# Editing a nanobody against a Ciona savignyi macro domain-containing protein

The target, from a macro domain-containing protein of Ciona savignyi: AVLNVYKDDITEHVCDAILNASNPELNLLPGGVSGSIQTKGGKSIQKEMHEITSKQGNLFAGDAVSTLSGSLHNCQVIIHAVGPRWHENSHSQNCKYLQSCISSAMEEAEKRKLSSVAIPAISCGVFGGQPGTCVPLIVETVLDYFKQHRGSSIVQV

The starting nanobody, numbered sequentially along its chain: QVQLVESGGGLVQAGGSLRLSCAASGSDFSKLDMGWYRQAPGKQREVVATSFIRIGPIYADSVKGRFTISRDNDKNTVDLQMNNLKPEDTADYYCRARGYSGPRSSQFYWGQGTQVTVSS

Predicted starting complex, target first:
Amino acid sequence: AVLNVYKDDITEHVCDAILNASNPELNLLPGGVSGSIQTKGGKSIQKEMHEITSKQGNLFAGDAVSTLSGSLHNCQVIIHAVGPRWHENSHSQNCKYLQSCISSAMEEAEKRKLSSVAIPAISCGVFGGQPGTCVPLIVETVLDYFKQHRGSSIVQV
Amino acid sequence: QVQLVESGGGLVQAGGSLRLSCAASGSDFSKLDMGWYRQAPGKQREVVATSFIRIGPIYADSVKGRFTISRDNDKNTVDLQMNNLKPEDTADYYCRARGYSGPRSSQFYWGQGTQVTVSS
């Protein structure tokens, strides 16, 4: 597997799946990755997200689910990962929740047999995470995932 | 389909202990992320403790040090040992499993809940 780090617009990056930094309610909000997904992807993405919460209720930090990409033509799937809001828990708990949502997202991609996944800086920005903490955790979690899944279909992150 | 049945709730005095159990059926238990959640009257459901297969247990700060989540793959159960209970722990407690039934996204399954009341 190949891991690449870019400074780029994830909604323009060509890959099988992109991650959305989602809230527990699965609501696409203005701004950031979520806002770009809403603007570029159209209404079907939010509709599918609403169907998930209508059946199963809100998600929690550490969870991930997936939807089709609507009008976003750079990817087939959007994986909605719920990272921690860093003010709500202790540092160690937030680190574990971030790792959990990344691992959950990788499982979503694996179950759908996807080959590539693009990941934004989950939990940074309005969620309060520091890039110096969050980015290394995300990278470490991806690397650990591949150590445990040598036969993974995912070959690029 | 995953079926979840909770047990072990009841009335207990502050400072006491209870052990909740959640029995899972209908899927490979060893591959399920399991968790305990609670909902007090008039409040939103909140996480208490989760047993993520890959990351290990995570506890809400309000229960850390007092509650322990554990799994028994032979019995297909996840238990929540609750010690030093406080009146604010009073709630309906729910078990949740994350499973992969169906062709699209993972799905979450809930039990019907078990009531815990902690009297002062």

None of these binders has been made or tested, so every structure and outcome here is a computed prediction.

## The CDR2 and CDR3 loops

Problem: Would changing arginine 54 to serine and isoleucine 58 to leucine be a step backward for this binder? In CDR2, Arg54 forms a salt bridge with target Glu107 and hydrogen bonds with Gln148 and His149, while Ile58 rests against target Lys96 and Tyr97.

Solution: Yes, predicted binding worsens sharply, and the starting design remains the current lead. No reliable pose emerges. Serine lacks arginine's reach and charge, a plausible cause, though the leucine may contribute.

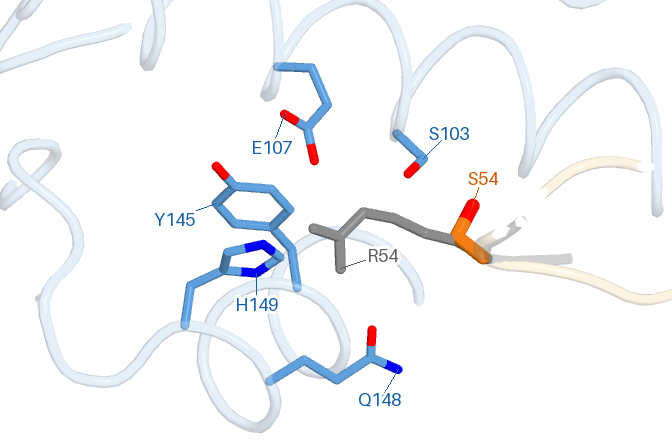
Arginine 54 to serine, overlaid on the earlier pose, with the old side chain gray, the new one orange and target residues including Glu107, Gln148 and His149 blue. The close-ups each come from a single predicted structure, whose polar contacts are dashed; the text goes by what most predictions agree on, which may be fewer bonds.

Problem: Hypothetically, would tyrosine 100 to phenylalanine and arginine 104 to leucine make this binder worse or better? In CDR3, Tyr100 lies against target Glu107 and Lys111, while Arg104 only grazes target Ser66 and Arg112.

Solution: Neither, by prediction, so the current lead stays. Binder Phe100 keeps the ring's contacts and adds target Glu108, and binder Leu104 leans on target Arg112. The tyrosine hydroxyl appears dispensable.

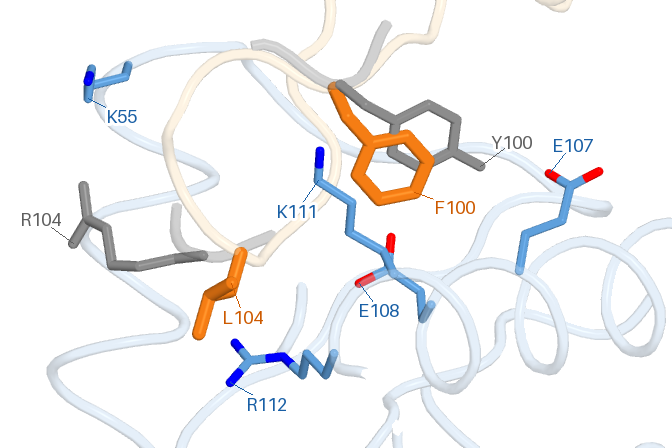
Tyrosine 100 to phenylalanine and arginine 104 to leucine, with target Glu107, Glu108, Lys111 and Arg112.

Problem: Is tyrosine 100 to phenylalanine worth pairing with serine 105 to threonine? Binder Tyr100 touches the target helix at Glu107 and Lys111, and binder Ser105 hydrogen bonds to the backbone of target Ser66.

Solution: Probably, yes. A gain in binding is predicted, and this variant becomes the current lead. Thr105 keeps the Ser66 bond and adds one to target Glu108, while Phe100 adds Glu108 packing and a backbone bond with target Lys111. The previous result points toward threonine, whose methyl group may steady its hydroxyl, but neither edit appears alone.

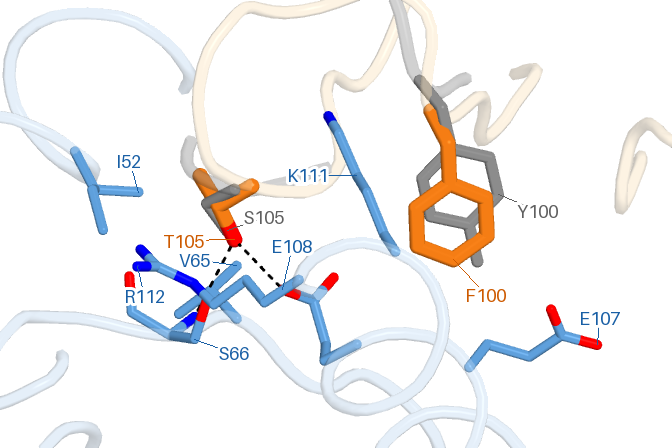
Serine 105 to threonine and tyrosine 100 to phenylalanine, with target Ile52, Ser66, Glu108 and Lys111.

## Around target Asp63, Glu108 and Lys111

Problem: Would swapping the current lead for a variant with arginine 96 to proline and serine 106 to tyrosine improve the binder? Arg96 forms a salt bridge with target Asp63, and Ser106 hydrogen bonds to target Glu108 through both backbone and side chain.

Solution: No, a large setback is predicted, with no dependable pose. Proline removes the charge and restricts the backbone, while tyrosine may crowd Glu108. Either could be responsible.

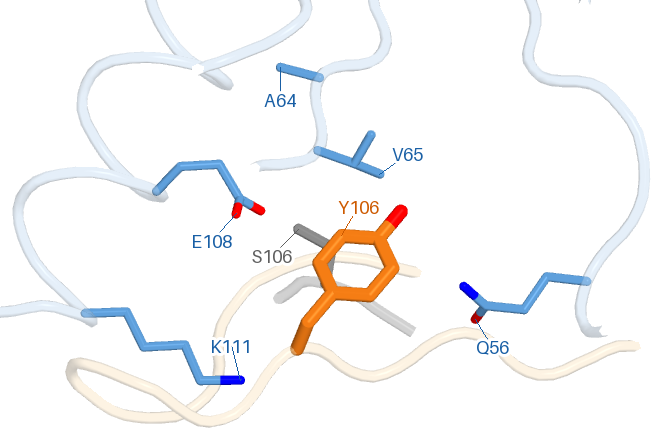
Serine 106 to tyrosine, overlaid on the earlier pose, with target Ala64, Val65 and Glu108.

Problem: Does changing the binder's arginine 98 to glutamine and serine 106 to asparagine enhance binding? Arg98 touches target Ser104 and pairs with target Glu108, which is also Ser106's partner.

Solution: No, it greatly reduces predicted binding, and the binder cannot be placed with confidence. Both amides can hydrogen bond, but glutamine lacks the positive charge and asparagine may need more room than serine.

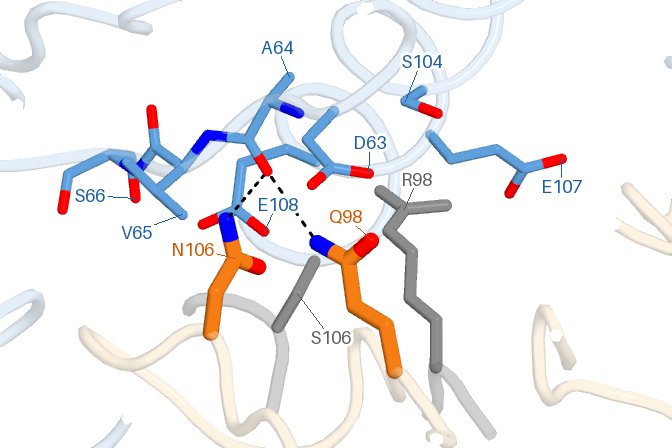
Serine 106 to asparagine and arginine 98 to glutamine, with target Asp63, Ser104 and Glu108.

Problem: Would glycine 102 to tyrosine and phenylalanine 108 to tyrosine be a step backward for this binder? Gly102 makes a backbone hydrogen bond with target Lys111, and Phe108 nestles among target Gln56, Leu59, Asp63 and Val65.

Solution: No, the prediction is more like standing still, and neither edit is kept. Tyr102 trades the backbone bond for packing along target Lys111, Arg112 and Lys113. Tyr108 bonds to the backbone of target Ala64 but loses packing against Gln56 and Val65. These exchanges may cancel out.

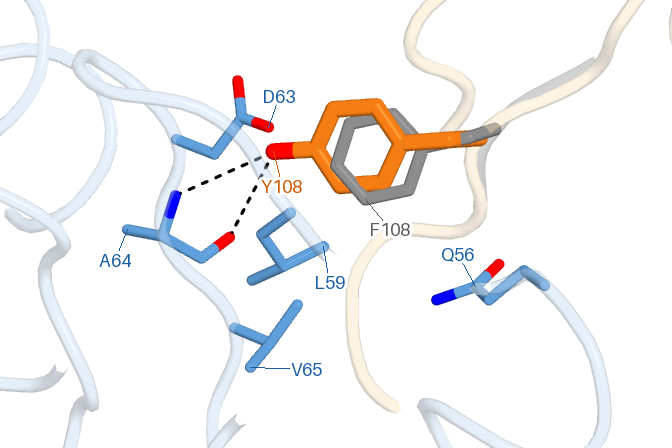
Phenylalanine 108 to tyrosine, with target Gln56, Leu59, Asp63, Ala64 and Val65.

Problem: Hypothetically, would proline 57 to isoleucine and serine 106 to valine make this binder worse or better? Pro57 has a backbone hydrogen bond with target Lys96, and Ser106 holds target Glu108.

Solution: Much worse, the prediction says, and no trustworthy pose results. Losing proline may loosen CDR2, or branched valine may fit poorly beside Glu108.

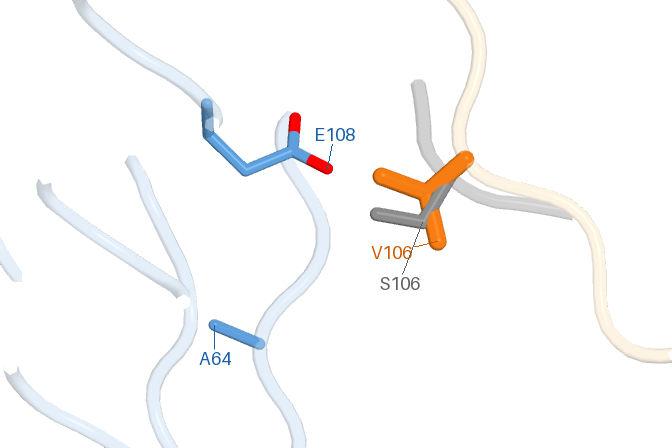
Serine 106 to valine, with target Ala64 and Glu108.

Problem: Is it worth changing the binder's arginine 104 to glycine and serine 106 to alanine? Arg104 now makes a backbone bond with target Arg112, with their positive charges close together. Ser106 offers its hydroxyl to target Glu108.

Solution: Probably, yes. Binding is predicted to improve, and both edits join the current lead. Gly104 only brushes the target, and Ala106 keeps the backbone bond to Glu108, so the hydroxyl seems unnecessary. Binder Arg45 also gains contact with target Phe60, while binder Arg98 loses its bond to the backbone of target Ser104. Relieved charge repulsion could explain the gain, as could a better-fitting loop.

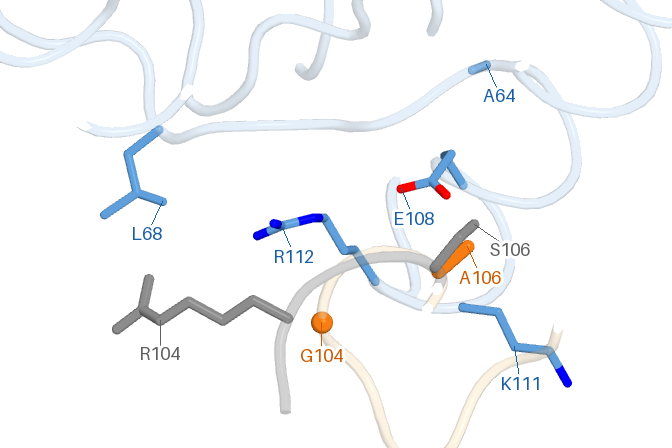
Serine 106 to alanine and arginine 104 to glycine, with target Ala64, Glu108, Lys111 and Arg112.

## Along the flanks of the binder's loops

Problem: Would swapping the current lead for a variant with tyrosine 59 to valine and glycine 99 to serine improve the binder? Tyr59 bonds to target Gln93 through its backbone, and Gly99 has no lasting target contact.

Solution: Yes, an improvement is predicted, and this variant becomes the current lead. Val59 keeps the same bond and Ser99 still has no steady partner, so their contacts do not explain the gain. Among shifts elsewhere, binder Arg54 adds packing against target Glu107, and binder Arg98 bonds to target Ser104.

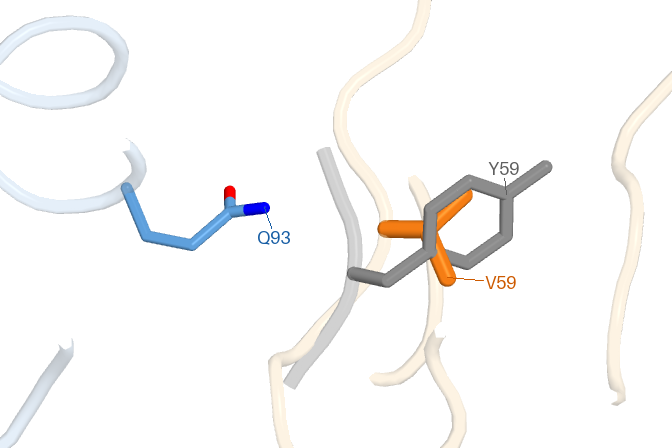
Tyrosine 59 to valine, with target Gln93.

Problem: Does changing the binder's arginine 96 to glycine and serine 101 to aspartate enhance binding? Arg96 pairs with target Asp63, while Ser101 just skims target Lys111.

Solution: No, predicted binding falls steeply, leaving no convincing pose. This second loss involving Arg96 suggests its salt bridge matters, although both variants carry another edit.

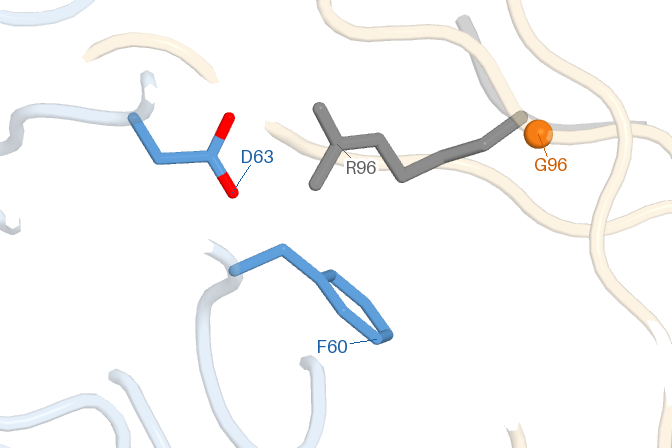
Arginine 96 to glycine, with target Phe60 and Asp63.

Problem: Would isoleucine 58 to valine and glycine 102 to threonine be a step backward for this binder? Ile58 sits against target Lys96 and Tyr97, and Gly102 has its backbone bond with target Lys111.

Solution: Yes, predicted binding worsens. Val58 keeps both neighbors and adds target Gln93, but binder Val59 loses its bond to that residue. Thr102 hardly reaches Lys111, and binder Trp110 loses its bond to target Gln56. The missing hydrogen bonds may outweigh the new contacts.

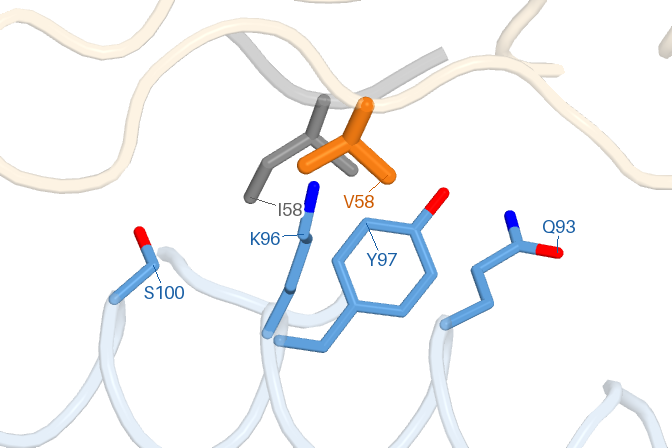
Isoleucine 58 to valine, with target Gln93, Lys96 and Tyr97.

## The target's Glu107 helix and Val65 patch

Problem: Hypothetically, would arginine 54 to isoleucine and glycine 104 to leucine make this binder worse or better? Arg54 engages target Glu107 and His149, and Gly104 now has a backbone bond with target Lys111.

Solution: Far worse, by prediction. Ile54 still touches Glu107 but loses the salt bridge and His149. Leu104 bonds to target Arg112 instead, and binder Phe100 loses its packing against Lys111. A hydrocarbon side chain probably suits the acidic Glu107 poorly, though the CDR3 changes may also cost.

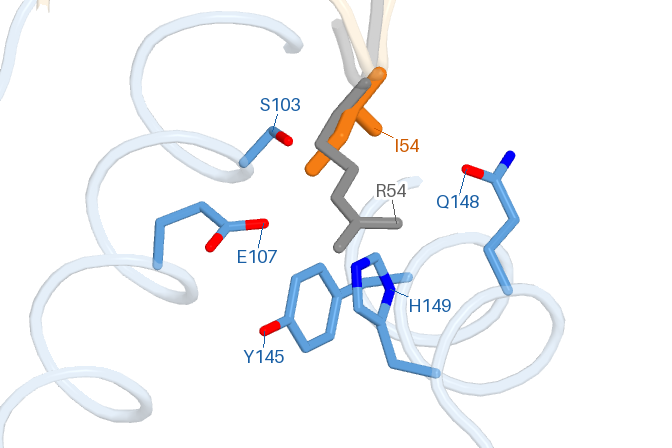
Arginine 54 to isoleucine, with target Glu107, Gln148 and His149.

Problem: Are alanine 106 to lysine and glutamine 107 to threonine worth making in the binder? Ala106 has a backbone bond with target Glu108, and Gln107 lightly touches target Lys55.

Solution: Probably not, as binding is predicted to fall sharply. Thr107 bonds to target Glu108 and Lys111, but Lys106 finds no steady contact, and binder Arg54 loses packing. Despite the nearby negative charge, lysine may be too long for this spot.

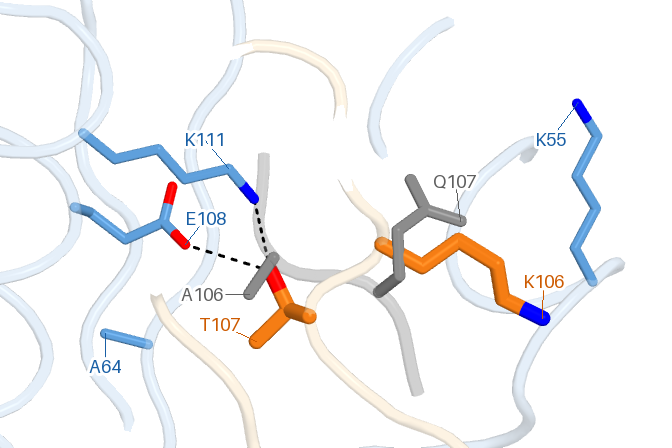
Glutamine 107 to threonine and alanine 106 to lysine, with target Lys55, Ala64, Glu108 and Lys111.

Problem: Would swapping the current lead for a variant with arginine 54 to histidine and alanine 106 to leucine improve the binder? Arg54 supplies the salt bridge to target Glu107, and Ala106 the backbone bond to target Glu108.

Solution: No, a major setback is predicted. His54 touches target Ser103 and Tyr145 and hydrogen bonds to Glu107 and Gln148, but forms no salt bridge. Leu106 has no stable contact. Lost charge at one position and added bulk at the other are both plausible causes.

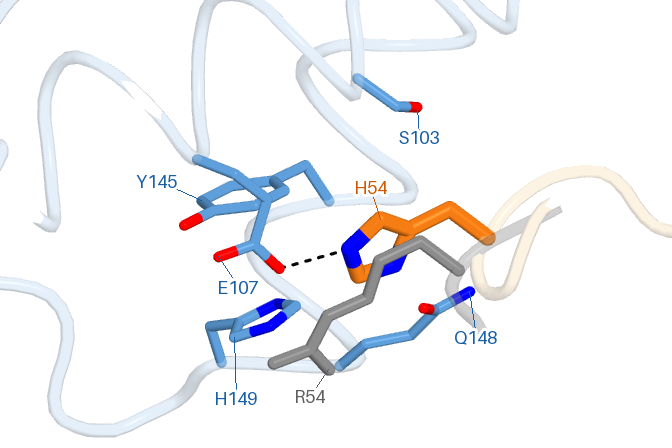
Arginine 54 to histidine, with target Ser103, Glu107, Tyr145 and Gln148.

Problem: Does changing the binder's proline 103 to valine and phenylalanine 108 to valine enhance binding? Pro103 grazes target Lys111, while Phe108 covers target Gln56, Leu59 and Val65.

Solution: No, it strongly reduces predicted binding, and the pose becomes uncertain. Valine may be too small to replace the ring, and removing proline may unsettle CDR3.

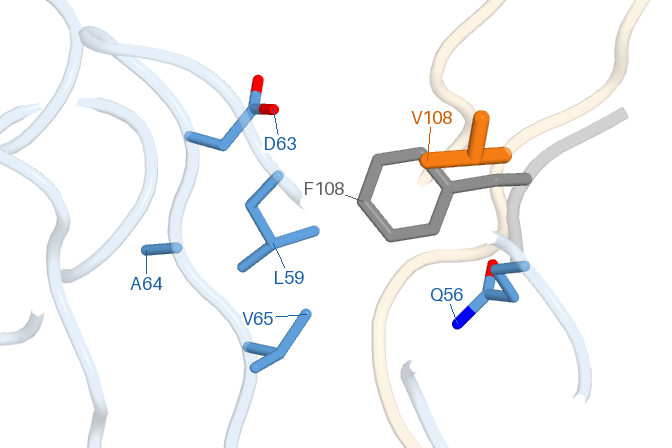
Phenylalanine 108 to valine, with target Gln56, Leu59 and Val65.

## The whole interface

The best design carries tyrosine 59 to valine, glycine 99 to serine, tyrosine 100 to phenylalanine, arginine 104 to glycine, serine 105 to threonine and serine 106 to alanine. It is predicted to bind far better than the start, with moderate confidence in the modelled interface.

Its sequence: QVQLVESGGGLVQAGGSLRLSCAASGSDFSKLDMGWYRQAPGKQREVVATSFIRIGPIVADSVKGRFTISRDNDKNTVDLQMNNLKPEDTADYYCRARSFSGPGTAQFYWGQGTQVTVSS

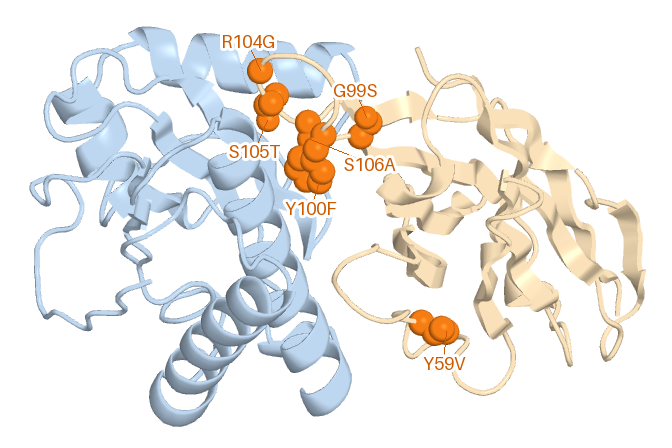
The final complex, with the target pale blue, the binder pale orange and side chains that differ from the start as orange spheres.

Because the edits come in pairs, each position's needs are inferred. The predictions favor arginines at binder positions 54 and 96, facing target Glu107 and Asp63, and probably at 98, beside target Ser104. They favor aromatic rings at binder position 100, against the helix, and 108, over target Leu59, along with isoleucine at 58 against target Lys96 and Tyr97.

Elsewhere in CDR3, they favor compact residues: glycine at 104, threonine at 105 to link target Ser66 and Glu108, and alanine or serine at 106. They argue against removing the salt bridges at 54 and 96, shrinking the ring at 108 and, more tentatively, placing positive charge beside target Arg112. The most consistent warning concerns binder position 106, where every variant with a residue larger than serine is predicted to bind far worse.